# Exploring mutations in a minibinder against a Streptomyces aldo/keto reductase

The target is an aldo/keto reductase from Streptomyces.

Target sequence: MSSASRAGTSRGGVTPGHPVSVLQTEYSLAGRGVEDKILPTCRELGIGFVARGPLSRGLLGGQILADEDLATDDLRRFLPRFEPADLAVNGAIVARLGEVALEKGCSTAQLALAWLVAQGVVPIPGSQTRRDFEENAAALHVDLTPADLARIEAFAPPGAFAGERFRAGLMHLVEDE

Starting binder sequence: SRILRKLEKILAEAEENYREFQEFVEEREGESSEETEEEQEEIEEEMEEDIEEAIRLIELFSR

Predicted complex (target, then binder):
């Protein structure tokens, strides 16, 4: 199948009779909510899935395991996942993921990206430096066996991470009104 | 419709969250490191994408 780009400037809509080819939304080991309905639907309909925020602002990088690891002026302190109590829970999970990464000879960040690839999605990590880009690209070479995936699942099942990306909890309040 | 009302509330909350983040940044005066600016840009990009996604969904369900 040749990849051909269409000449056109139409935007903002899905043309009836043409499949939506890609959905891009938040997905990571720290935010697995899409697995309930959205991801299965994408798989059923043959829609590609691109995972935004695959490292959860560096949480899944393994270098921020507790409040003490954040500088006092770190802007991530605004985010619920980085609140001290939530970060303590999350850091423990990430430390366990780091054990798997060490066994595989890769970084925790690379493990998290490889996990997403194993889910059949395309991660798009934020890359502000050449080193970040090179590390993220190297994740494509990490081979996760079914046993590895089971260990990762045991350490980080859906709902294990504390805190939402932003204000996902407010959706419940909207529902109650 | 119910879906549109929920989407409009989500949009308003995403916009408020963006404003709250900007206030949070302003309250932490004097930080201008390259790392801090990169961090701010990344967080703002994510919030902007949430806002844009909500707008697109509202447009879709309004037709």

All structures and binding outcomes here are computational predictions, and none has been measured.

## Design 1: I43A

In the starting binder, the first baseline, I43 on helix 2 packs against target L75. Is binding predicted to be better with I43A?

No, worse. The model cannot place the mutant with confidence. Alanine is probably too short to cover L75, giving up hydrophobic contact.

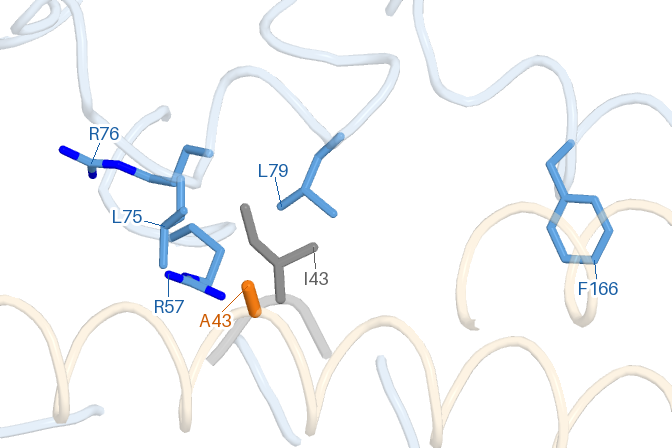
I43A near target R57, L75, R76, L79 and F166, with the old side chain gray, the new one orange and target residues blue, as in every close-up. These views use one predicted model apiece and draw its polar contacts as dashes; some don't hold up in repeat predictions, and the text doesn't count them.

## Design 2: F24L

Binder F24, on helix 1, rests on target L75 and F78. Is F24L expected to make the binder stickier?

No, less sticky, and no reliable pose emerges. Leucine is still hydrophobic, so the site may need the reach and flat face of a ring.

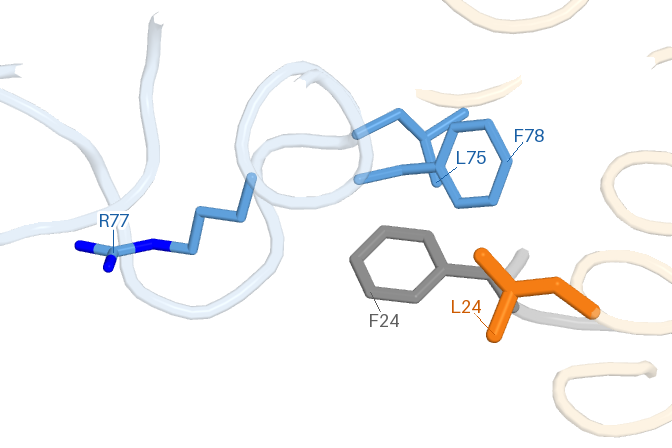
F24L beside target L75, R77 and F78.

## Design 3: T36S

Binder T36, on helix 2, also touches target L75. Is T36S likely to harm predicted binding?

No, it is likely neutral, and the baseline stands. Serine only grazes target D73 and L75, suggesting that threonine's methyl group adds little.

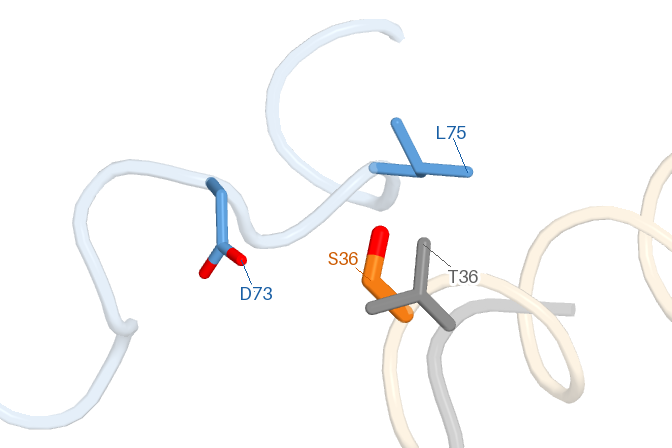
T36S beside target D73 and L75.

## Design 4: E13Q, E42D, E46R

Binder E13 touches target L170, E42 hydrogen-bonds to target Q128, and E46 lies on target F166 while forming salt bridges with R57 and R165. Are E13Q, E42D and E46R together predicted to be a help, a hindrance or neither?

A hindrance, leaving the pose uncertain. E46R would bring positive charge up to the target's arginines, a plausible cause, though the mutations cannot be separated.

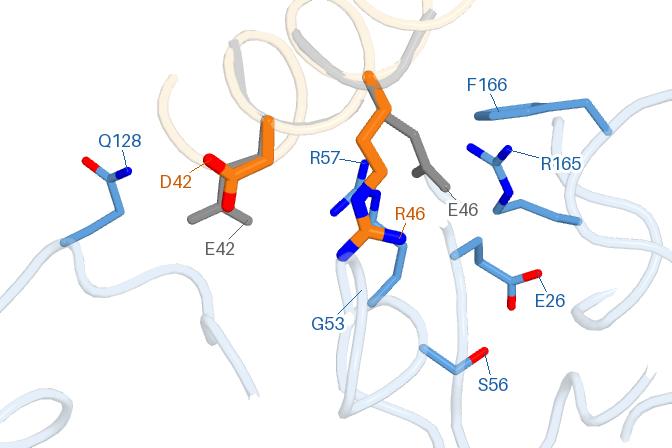
E46R and E42D laid onto the earlier pose, near target R57, Q128, R165 and F166.

## Design 5: E20F, E42R, E49D

Binder E20 lies against target F78, E42 meets target Q128, and E49 pairs with target R52. Would E20F, E42R and E49D leave predicted binding unaffected?

No, it drops, and the binder has no dependable placement. Shedding negative charge near an arginine-rich surface may hurt, as may shortening the acid at 49, but neither is tested alone.

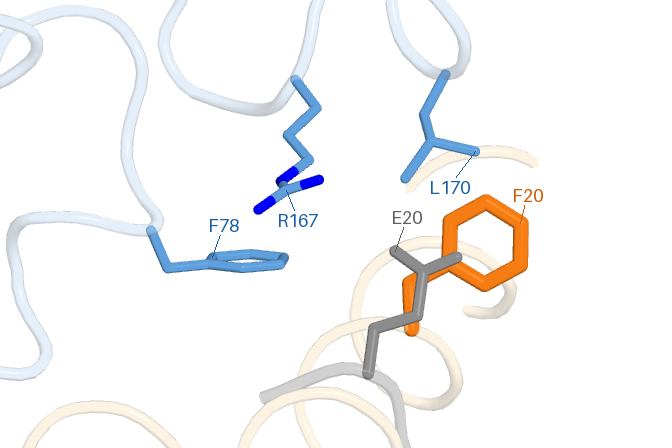
E20F near target F78, R167 and L170.

## Design 6: E39Q

Binder E39, on helix 2, forms a salt bridge with target R76 and hydrogen-bonds to the backbone of L75 and R76, while sitting close to the acidic D74. Is E39Q tolerated without loss of predicted affinity?

Yes, and it even improves, making this the baseline. The pose shifts, and Q39 hydrogen-bonds to target D74 and the L75 backbone. Replacing repulsion with a hydrogen bond apparently outweighs the lost salt bridge.

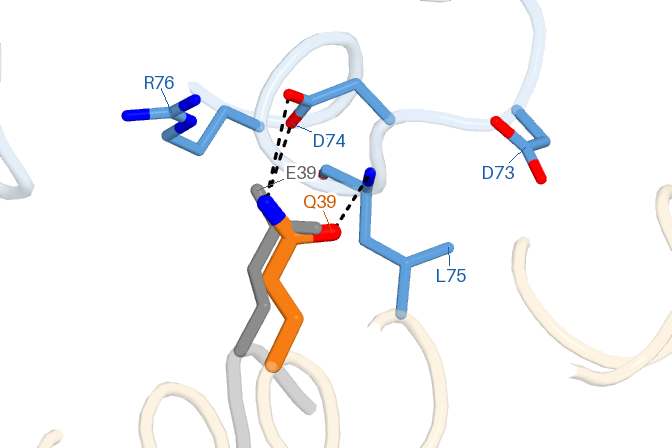
E39Q beside target D73, D74, L75 and R76.

## Design 7: N17W, F24I, E42N

In this baseline, binder N17 touches target F78, F24 covers target L75, R77 and F78, and E42 engages target R57 and Q128. Is binding predicted to be better with N17W, F24I and E42N?

No, worse. In a shifted pose, W17 reaches target L79 and P80, I24 keeps only F78, and N42 has no lasting partner. Binder E20 and F21 both leave target F78. Disruption of that patch may explain the loss, without singling out a mutation.

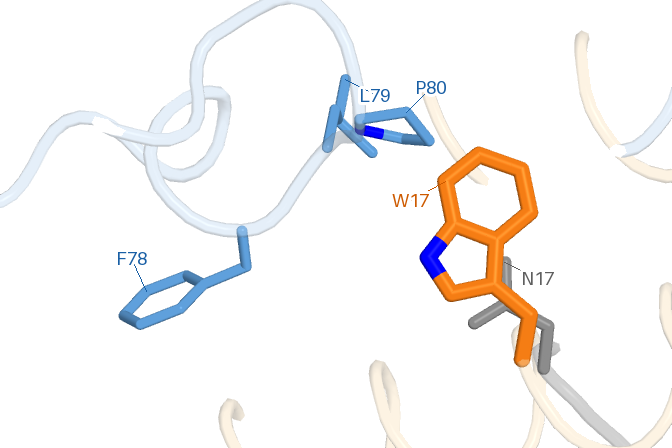
N17W near target F78, L79 and P80, with the old binder laid onto the new pose.

## Design 8: N17V, E42S, E46D

Binder N17 meets target F78, E42 meets target R57 and Q128, and E46 meets target R57, R165 and F166. Are N17V, E42S and E46D expected to make the binder stickier?

Yes, stickier, and all three enter the baseline. As the pose shifts, V17 packs on target F78 and F166, S42 hydrogen-bonds to R57, and D46 adds a salt bridge with R52. Valine plausibly suits the aromatic surface and aspartate the arginine cluster, but the credit belongs to the set.

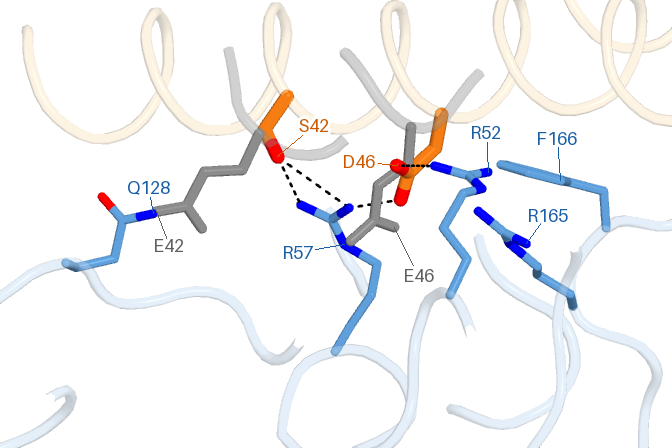
E46D and E42S among target R52, R57, Q128, R165 and F166.

## Design 9: K6D, F24I, E53Y

Binder K6 hydrogen-bonds to the target backbone at V174 and D176, and F24 covers target L75, R77 and F78. Binder E53 contacts target Q24 and T25 and pairs with R52. Are K6D, F24I and E53Y likely to harm predicted binding?

Yes, severely, and no convincing pose is found. Each could contribute: K6D puts an acid near the target's acidic tail, F24I removes a ring, and E53Y forfeits a salt bridge.

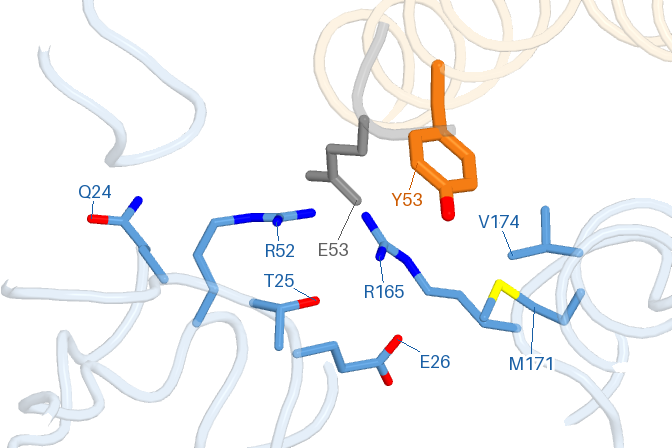
E53Y near target Q24, T25, E26, R52 and R165.

## Design 10: F21M

Binder F21, on helix 1, packs against target L75 and F78. What is the predicted verdict on F21M: a help, a hindrance or neither?

A major hindrance. M21 retains F78 but loses L75, and binder K6 loses its hydrogen bonds to the target backbone. A flexible chain seems unable to brace this patch as a rigid ring does.

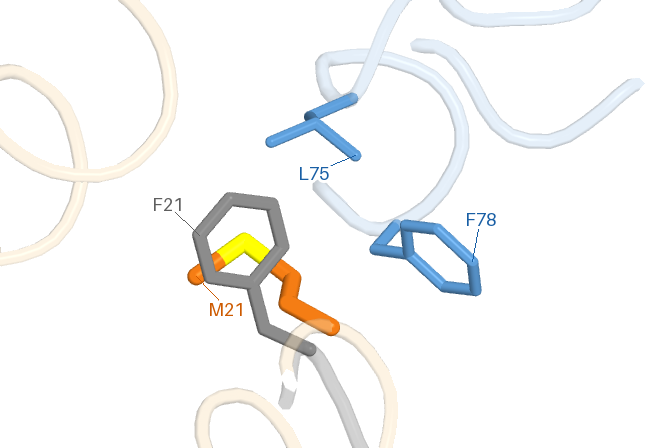
F21M beside target L75 and F78, with the old binder laid onto the new pose.

## Design 11: V17A

Binder V17, on helix 1, touches target F78 and F166. Is it true that V17A would leave predicted binding unaffected?

No, it falls. A17 reaches only F166, so valine's branches probably matter for spanning the two rings.

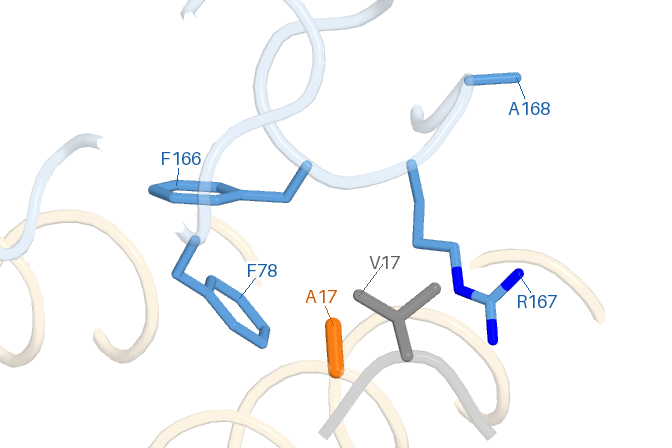
V17A near target F78, F166, R167 and A168.

## Design 12: L60V

Binder L60, near the end of helix 2, packs on target I47. Is L60V tolerated without loss of predicted affinity?

Yes, with affinity about unchanged, so the baseline is kept. V60 makes no consistent contact, which suggests that touching I47 is dispensable.

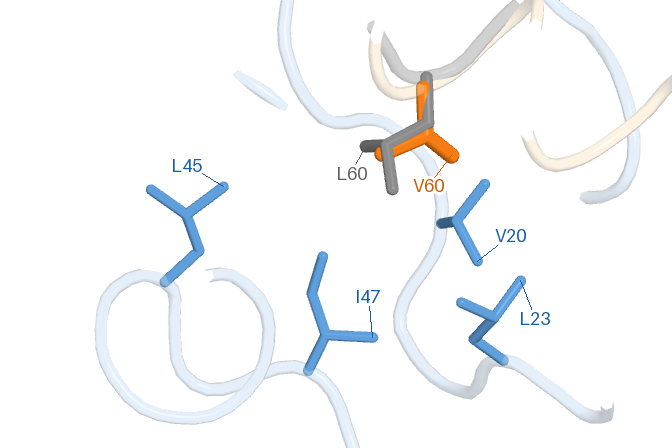
L60V near target V20, L23, L45 and I47.

## Design 13: R2G, F24Q, D50L

Binder R2 contacts target E177, F24 covers target L75, R77 and F78, and D50 lies on target F166 while pairing with R52 and R165. Is binding predicted to be better with R2G, F24Q and D50L?

No, worse. G2 loses contact, Q24 of the binder keeps only target F78, and L50 touches target L170. Binder V17 and E20 also leave target F78. Given F24L, losing the ring is a reasonable suspect, although this design cannot establish that.

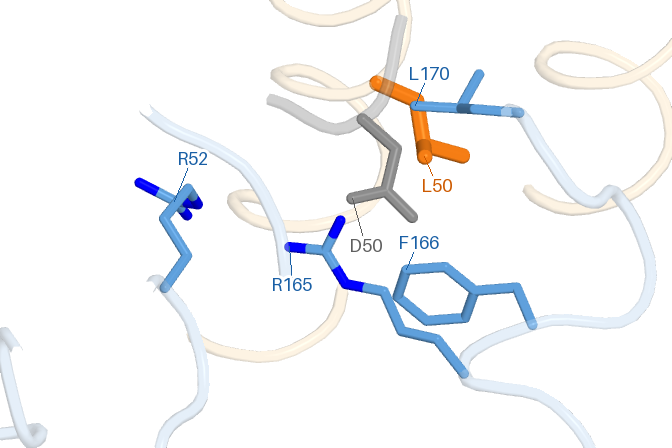
D50L near target R52, R165, F166 and L170.

## Design 14: R2F

Binder R2, at the start of helix 1, packs on target E177 and hydrogen-bonds to its backbone. Is R2F expected to make the binder stickier?

No, about equally sticky, and it is not adopted. F2 finds no steady partner. The arginine's contact with the target's last residue, which may be mobile, seems to contribute little.

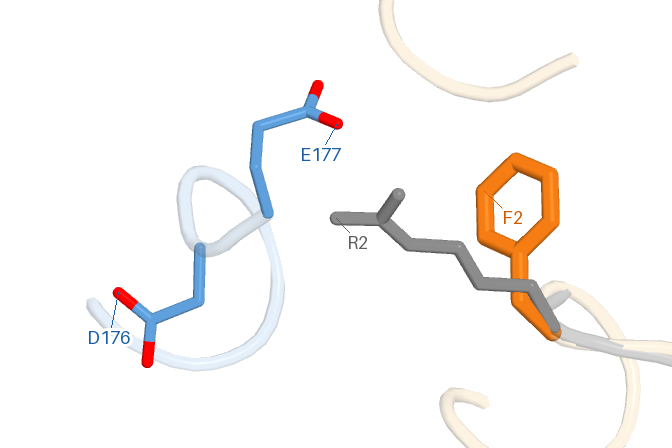
R2F near target D176 and E177.

## Design 15: T36N

In the baseline, binder T36 only brushes target D73 and L75. Is T36N likely to harm predicted binding?

No, it is likely neutral, and threonine stays. N36 hydrogen-bonds to the side chain and backbone of target D73. Such bonds at an interface's edge may merely replace bonds to water.

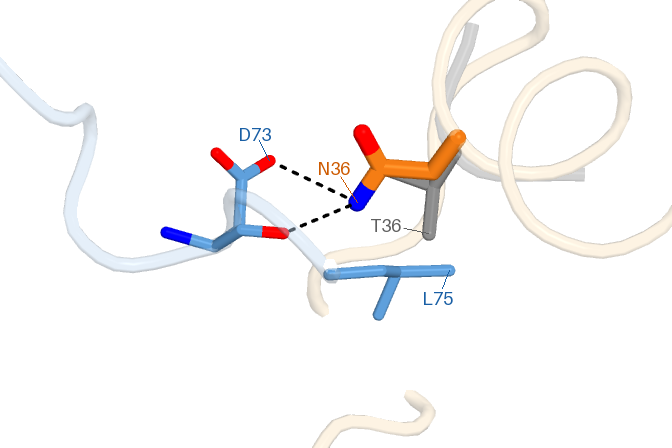
T36N beside target D73 and L75.

## Design 16: S42W

Binder S42, on helix 2, hydrogen-bonds to target R57. Is S42W predicted to be a help, a hindrance or neither?

A hindrance. W42 packs on R57 without that hydrogen bond, while binder I10 loses target L173 and binder F21 loses target L75. The bulky ring may nudge the binder off its other contacts.

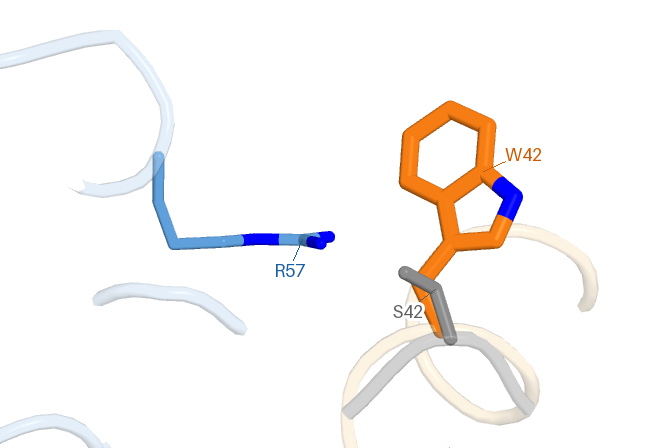
S42W beside target R57.

## Design 17: E59L

Binder E59, late in helix 2, has no persistent target contact. Would E59L leave predicted binding unaffected?

Yes, essentially unaffected, and the baseline holds. L59 makes no stable contact either, so its hydrophobic side chain presumably has nothing to bury against.

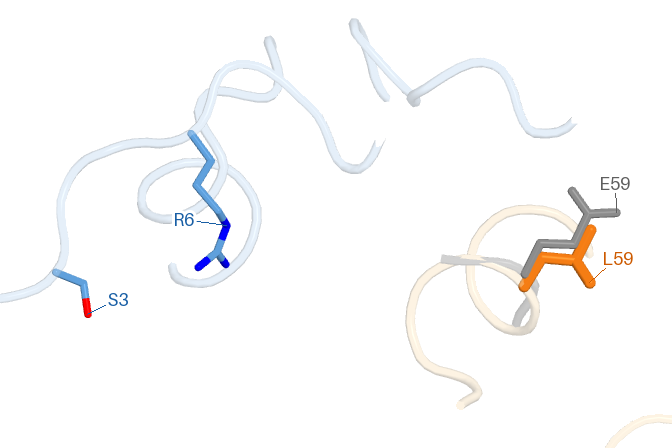
E59L shown with target S3 and R6.

## Design 18: D46W

Binder D46, on helix 2, touches target F166 and forms salt bridges with R52, R57 and R165. Is D46W tolerated without loss of predicted affinity?

No, affinity is lost. W46 packs on target R57 and L79, but the salt bridges vanish, as does binder S42's hydrogen bond. This positively charged site appears to need an acid more than extra packing.

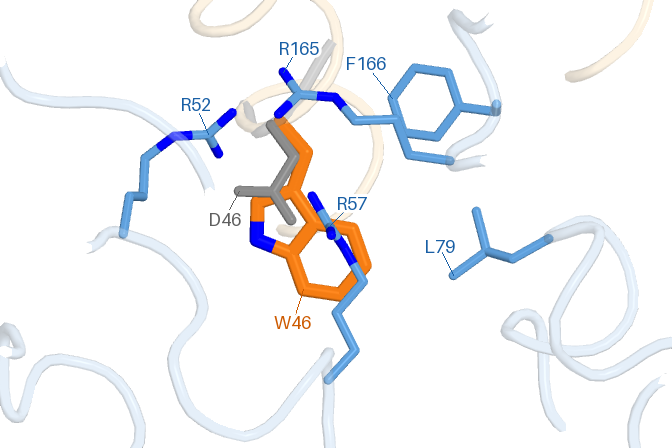
D46W among target R52, R57, L79, R165 and F166.

## Design 19: D50F

Binder D50, a helical turn beyond D46, also touches target F166 and pairs with R52 and R165. Is binding predicted to be better with D50F?

Yes, better, and the mutation is kept. F50 packs against target R165, F166, L170, M171 and V174, while binder E53 gains a salt bridge with R165. The ring probably fills a hydrophobic pocket as neighboring acids satisfy the arginines. Leucine here reached only L170, but its accompanying mutations prevent a direct comparison.

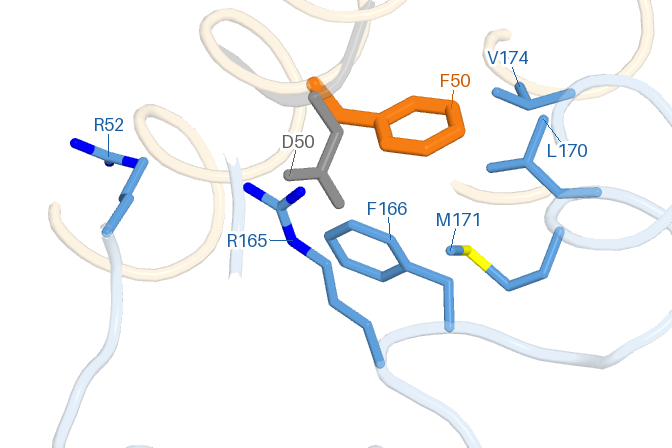
D50F among target R52, R165, F166, L170, M171 and V174.

## What the predictions favor for this target

Design 19 is the best overall, with a confidently modelled interface and far better predicted binding than the start. It carries N17V, E39Q, E42S, E46D and D50F.

Final binder sequence: SRILRKLEKILAEAEEVYREFQEFVEEREGESSEETEEQQESIEEDMEEFIEEAIRLIELFSR

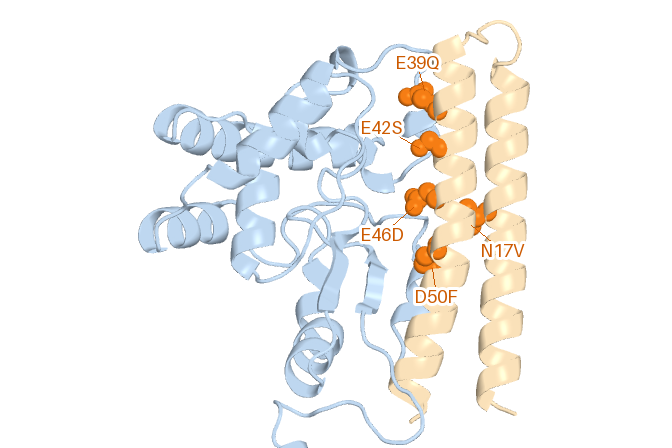
The final complex, with the target pale blue, the binder pale orange and side chains that differ from the start as orange spheres.

The predictions favor close hydrophobic coverage of target L75 and F78, supplied by phenylalanines at binder positions 21 and 24, isoleucine at 43 and valine at 17. They also favor phenylalanine at binder position 50, against the surface formed by target F166, L170, M171 and V174.

Charge is best chosen site by site. Target R52, R57 and R165 favor acidic partners, provided by binder D46 and E53, and the small polar S42 fits beside target R57. Next to target D74, binder position 39 does better with a neutral amide than with an acid. Binder positions 2, 36, 59 and 60 appear forgiving, at least for the single mutations tried.

The predictions argue against shrinking the binder's hydrophobic side chains at 17 and 43, replacing its rings at 21 and 24, removing its negative charge at 46, or putting tryptophan at 42.